Designing a small binder for a Nitrosomonadaceae toxin

The target is a toxin from the bacterial family Nitrosomonadaceae, or possibly one domain of it.

Target sequence: MPAIYKRPLAQEDLIEIWEYIAADSIDRADAFIDIVDDKLRTLATQPGMGRTRDELMAELHSFPVGRYILFYELVTDGIALVRVLHSARDIPAQFAGE

The site is a helical surface that mixes hydrophobic and acidic side chains, and the design facing it is a 72-residue minibinder.

Starting sequence: SKEEILEKLIELAAKMPATYKYYLEAAKKAKEGEEAGDEEAAEKFKSEKKGSAQHLRMLINNFNDLLAEYLQ

The binder's second helix lays H55, M58 and L59 over a patch formed by target L14, I15, W18 and I33. It reaches target I26 and D27 at one end and target P8 and Q11 at the other. From the binder's first helix, K8 and K15 form salt bridges with target E12 and E19.

All structures and outcomes here are computed predictions, untested by experiment. Each trial mutates the binder and is compared with the parent, the best design so far.

Should I worry that S47R with H55I might wreck binding? Yes, binding is predicted to worsen sharply. In the parent, S47 hydrogen bonds to target D27, while H55 rests against target W18 and hydrogen bonds to target E19. The variant cannot be placed reliably. Losing either polar partner could be responsible, and this pair does not separate them.

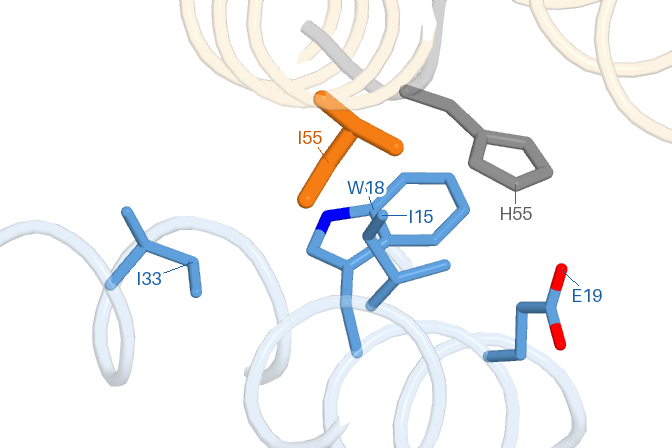
H55I near target I15, W18, E19 and I33, with the old side chain gray, the new one orange and target residues blue. Dashes in these pictures mark polar contacts in a single prediction; only those that persist from model to model count as bonds in the text.

Is K8R with E69I worth synthesizing for tighter binding? No, it is expected to bind far worse. Arginine keeps the salt bridge to target E12, position 69 on the second helix still only grazes target P8, and binder N62 gains a hydrogen bond to target E12. The lysine's packing against that glutamate is lost, but the contacts hardly explain so large a drop.

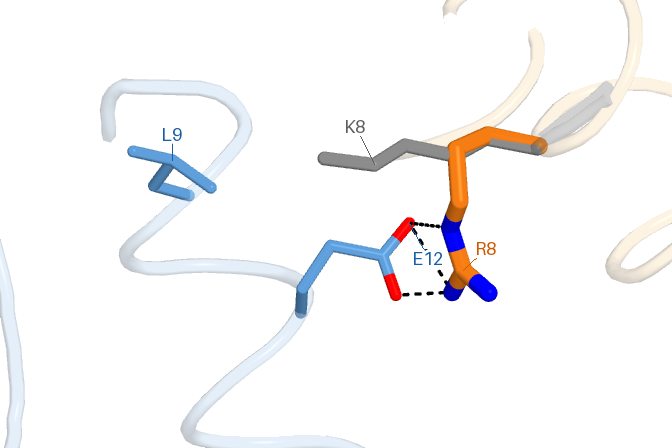
K8R beside target L9 and E12.

Following D65S, how does the binder compare with the parent? It is predicted to bind better and becomes the new parent. Both side chains, late in the second helix, hydrogen bond to target Q11. Serine may help by keeping that bond while removing a negative charge near an acidic surface.

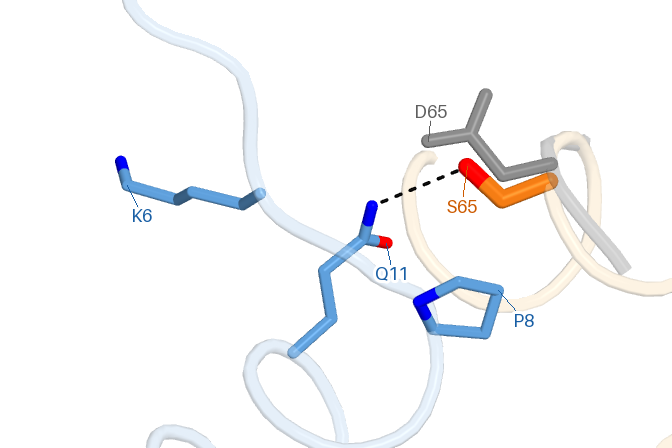
D65S with target K6, P8 and Q11.

How, does E48D change binding? It erodes predicted binding. The shorter aspartate, on the second helix, turns a glancing contact with target I26 into a closer one, and binder Y22 also settles against that isoleucine. These added contacts do not explain the loss.

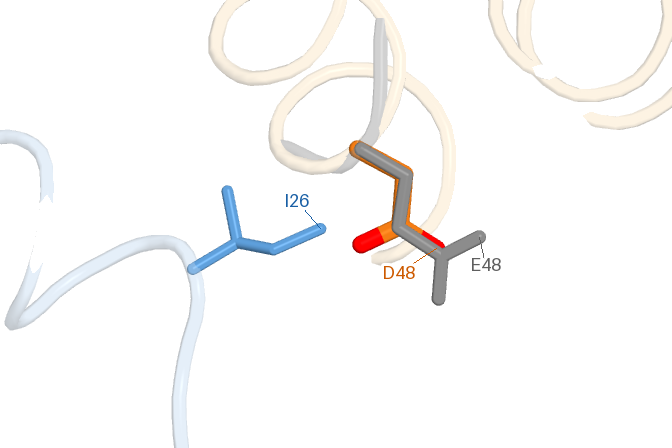
E48D next to target I26.

Could S47L wreck binding? Yes, binding is predicted to fall steeply. Leucine cannot replace serine's hydrogen bond to target D27, and it only brushes target I26 and D27. Because this mutation comes alone, it suggests that a small polar group suits the spot beside this carboxylate.

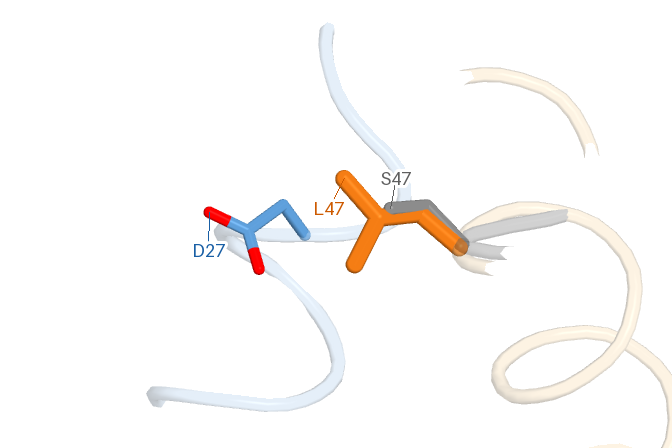
S47L next to target D27.

If I want tighter binding, should I make E48F with N61Y? No, the model has it binding much worse. On the parent's second helix, E48 lightly touches target I26 and N61 lightly touches target Q11. With aromatic rings at both positions, no dependable bound arrangement emerges, so the contacts cannot show which is at fault.

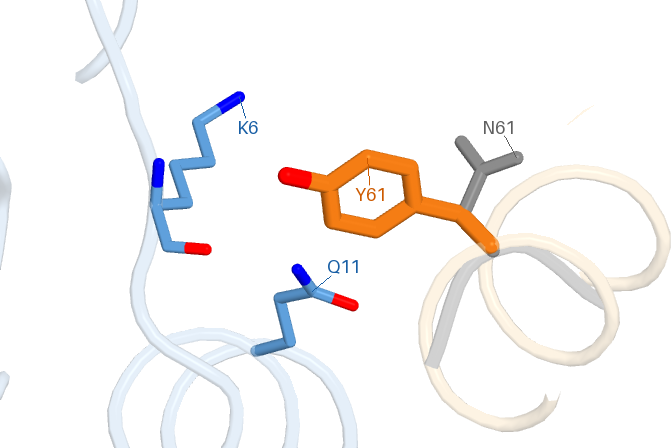
N61Y overlaid on the parent's pose, with target K6 and Q11.

After L59R and E69L, how does binding compare with the parent's? It is predicted to be far weaker. The parent's L59 lies against target I15 and its E69 skims target P8, whereas the variant's placement is uncertain. Putting a charge into a hydrophobic contact is a plausible cause, though E69L may contribute.

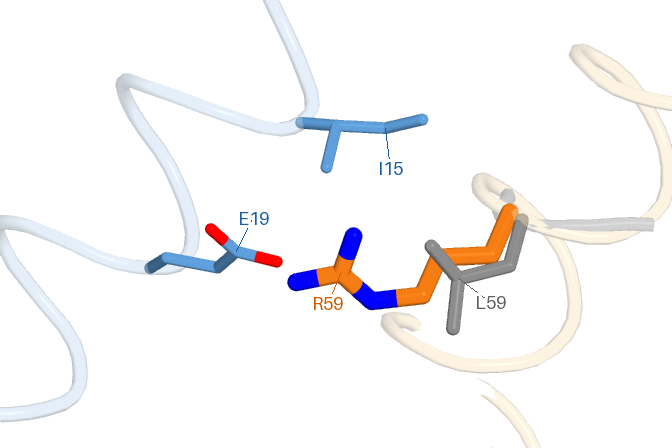
L59R overlaid on the parent's pose, with target I15 and E19.

What do M58L and E69Y do to binding? They greatly erode it in the prediction. Binder M58 reaches target L14, I15, W18 and I33, but the shorter, branched leucine keeps only the last two. Tyrosine gains contact with target P8, while binder N62 loses its hydrogen bond to that proline's backbone. Methionine's flexible reach may matter, although neither mutation is tested alone.

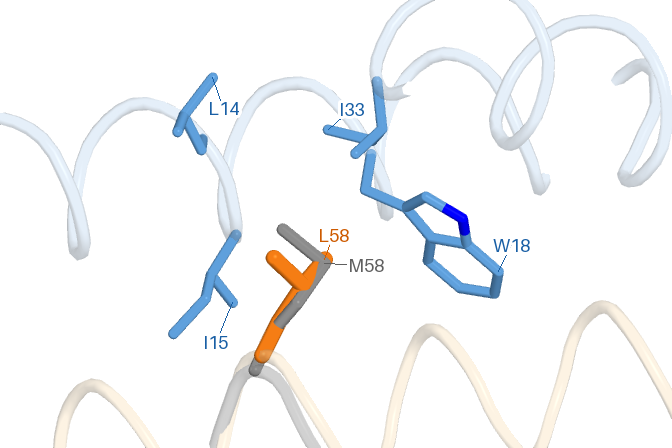
M58L among target L14, I15, W18 and I33.

Should I be concerned about combining G51E and S65L? Yes, predicted binding worsens greatly. Binder G51, on the second helix, sits just within reach of target W18, I26 and D30, and binder S65 hydrogen bonds to target Q11. The variant has no trustworthy placement. Glutamate could crowd the interface or repel target D30, and leucine lacks serine's hydroxyl.

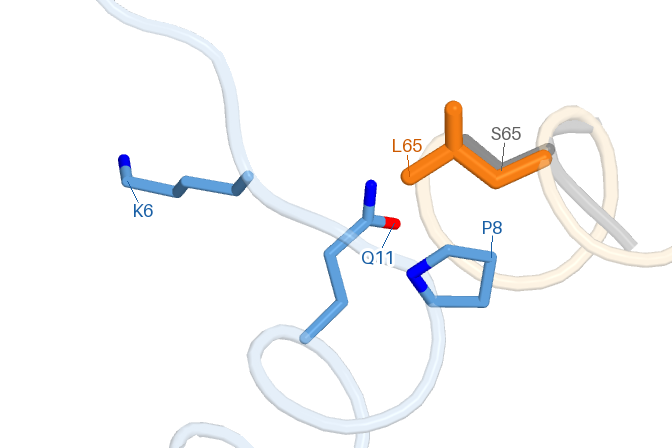
S65L overlaid on the parent's pose, with target K6, P8 and Q11.

Is E48Q with N62L worth making for a tighter binder? Probably not, since predicted binding looks unchanged, and the parent stays. Binder position 48 still only grazes target I26. On the second helix, L62 gives up asparagine's hydrogen bond to the backbone of target P8 but lies against target P8, Q11, E12 and I15. Broader packing may offset the lost bond, or the mutations may offset each other.

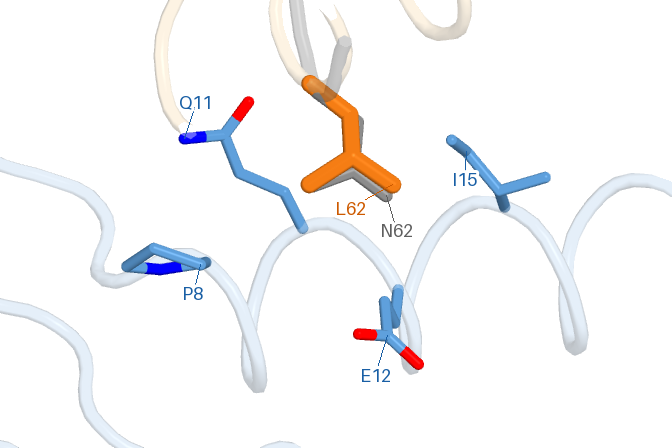
N62L with target P8, Q11, E12 and I15.

Following G51I, how does the binder measure up to the parent? It is expected to bind far worse. Glycine sits near target W18, I26 and D30, and with isoleucine there the complex cannot be modelled with confidence. The helix may approach the target too closely here to admit a bulky side chain.

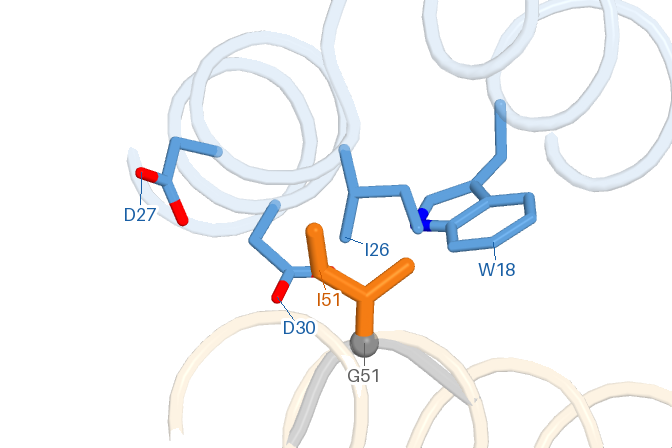
G51I overlaid on the parent's pose, with target W18, I26, D27 and D30.

Briefly, how does N62D change binding? It severely weakens predicted binding. The parent's asparagine hydrogen bonds to the backbone of target P8, while the variant finds no reliable fit. Aspartate is similar in shape but cannot donate that bond. Since leucine also lacks the bond and is tolerated alongside E48Q, the likelier problem is negative charge near target E12.

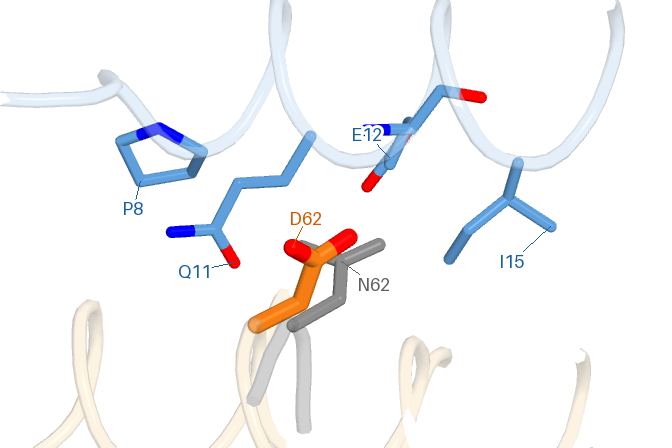
N62D with target P8, Q11, E12 and I15.

Is there reason to worry about L12F with E48K? Yes, binding is predicted to suffer badly. In the parent, L12 on the first helix has only slight contact with target I15, as E48 does with target I26. The variant's position on the target is unresolved, and those faint contacts do not explain the loss.

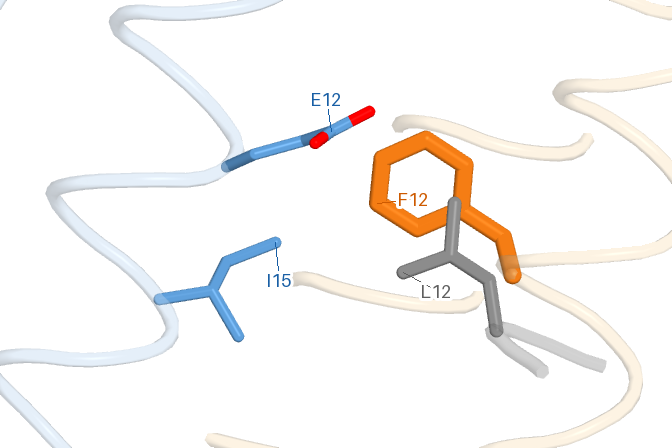
L12F beside target E12 and I15.

Would Y22K with N62L be worth synthesizing? Yes, it is predicted to bind better, and both mutations carry forward. On the first helix, Y22 grazes target I26, whereas K22 makes no lasting contact. Binder L62 again spreads across target P8, Q11, E12 and I15. That packing may help, as may a positive charge near an acidic target, but neither mutation is isolated.

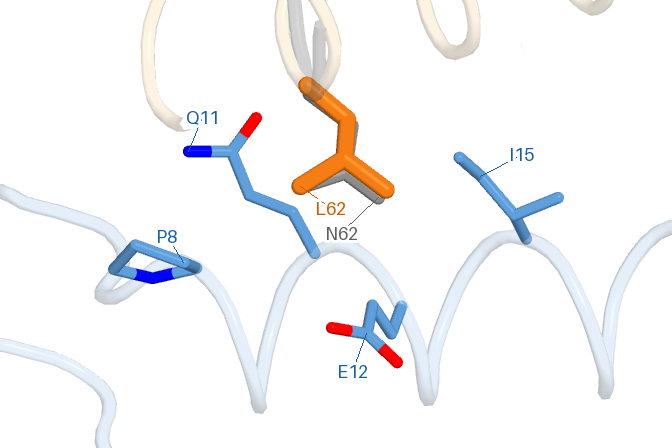
N62L beside target P8, Q11, E12 and I15.

With S65Q, how does the binder compare with this new parent? Its computed binding is comparable, so serine stays. Glutamine keeps the hydrogen bond to target Q11 and adds contact with target P8. The position seems to accept neutral polar side chains of different lengths.

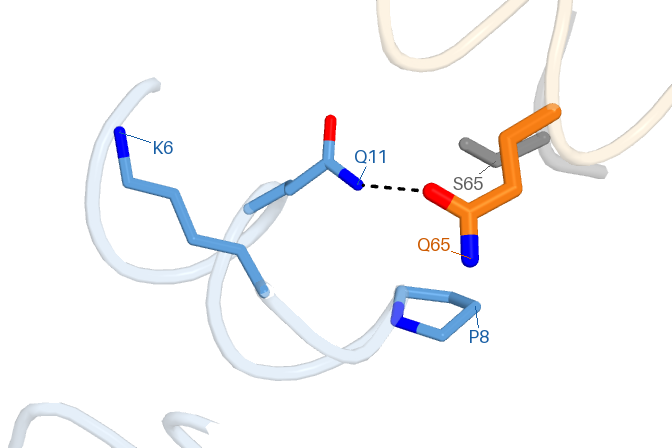
S65Q with target K6, P8 and Q11.

How do H55L and L62I alter binding? They cut predicted binding sharply. Binder L55 still meets target W18 but loses the hydrogen bond to target E19. Binder I62, which branches closer to the backbone than leucine, loses packing with target P8 and I15, and binder L59 also loses its hold on target I15. Either mutation could be loosening the helix's fit.

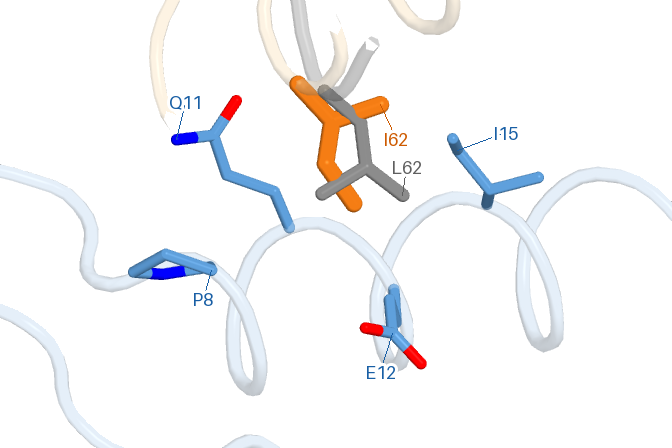
L62I with target P8, Q11, E12 and I15.

Should I fear that Q54I with N61D might ruin binding? No, the pair is predicted to enhance it, and this variant becomes the parent. On the second helix, Q54 only skims target W18, D30 and I33, while I54 sits against target D30. Binder D61 gains a backbone hydrogen bond with target Q11 as binder L62 loses its own, and binder M58 loses contact with target L14. The helix may be settling differently, but the credit cannot be divided.

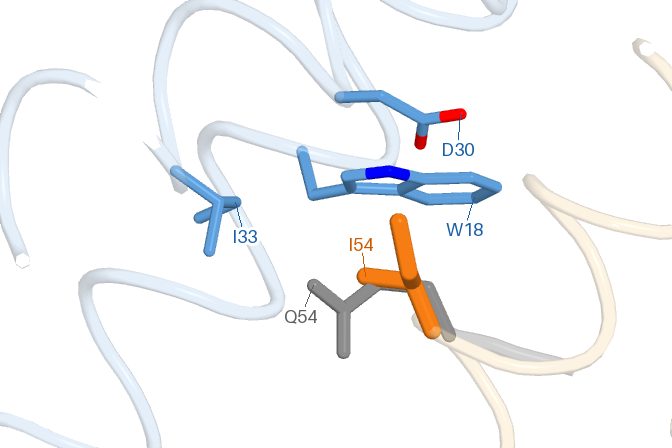
Q54I near target W18, D30 and I33.

Is G51Q with M58H worth synthesizing if my goal is tighter binding? No, it is predicted to bind far worse. The parent's G51 lies near target W18, I26 and D30, and its M58 nestles against target I15, W18 and I33. The variant cannot be seated with any certainty. Glutamine may crowd a tight spot, and the more polar histidine may suit the hydrophobic patch poorly.

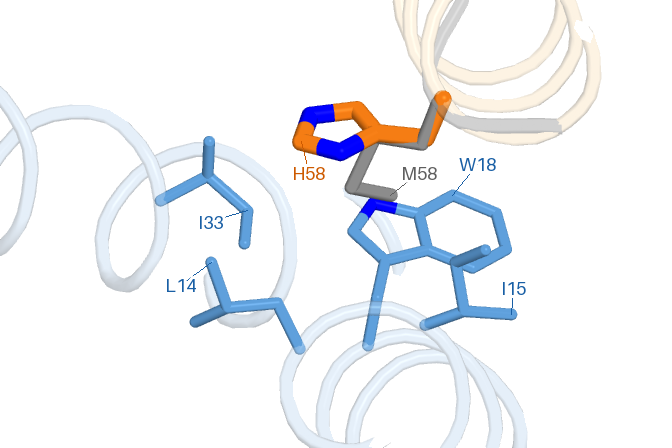
M58H overlaid on the parent's pose, with target L14, I15, W18 and I33.

Following I54Y, how does the binder compare with the parent? Modelled binding is about the same, and isoleucine stays. Tyrosine keeps the contact with target D30, extends to target I33 and D34, and hydrogen bonds to the latter. The added contacts bring no evident benefit.

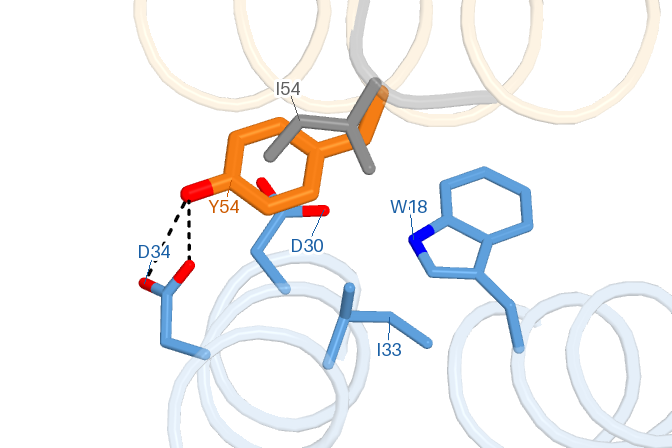
I54Y with target W18, D30, I33 and D34.

The best design overall carries Y22K, Q54I, N61D, N62L and D65S. It is predicted to bind far better than the starting design, and its interface is modelled with confidence.

Final sequence: SKEEILEKLIELAAKMPATYKKYLEAAKKAKEGEEAGDEEAAEKFKSEKKGSAIHLRMLIDLFNSLLAEYLQ

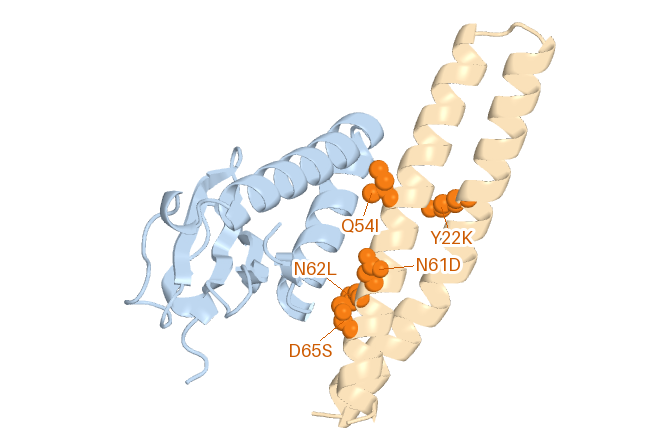
The whole final complex, with the target pale blue, the binder pale orange and the side chains that differ from the start as orange spheres.

Against this target, the predictions favor a helix with a hydrophobic center and polar anchors. Binder M58, L59 and L62 gather around target I15, with the flexible methionine also reaching target W18 and I33, while binder H55 both rests on target W18 and hydrogen bonds to target E19. At the ends, they favor a small polar residue at binder position 47 for target D27 and a neutral polar one at 65 for target Q11. Binder K8 and K15 supply salt bridges to target E12 and E19, and binder position 54 accepts isoleucine or tyrosine. The gains from K22 with L62, and from I54 with D61, are supported only as pairs.

The predictions argue against bulk at binder position 51, leucine at 47 and aspartate at 48 or 62. Replacing binder H55, M58 or L59 also looks risky, although each is changed only alongside another mutation. Extra contacts alone are a poor guide to better predicted binding.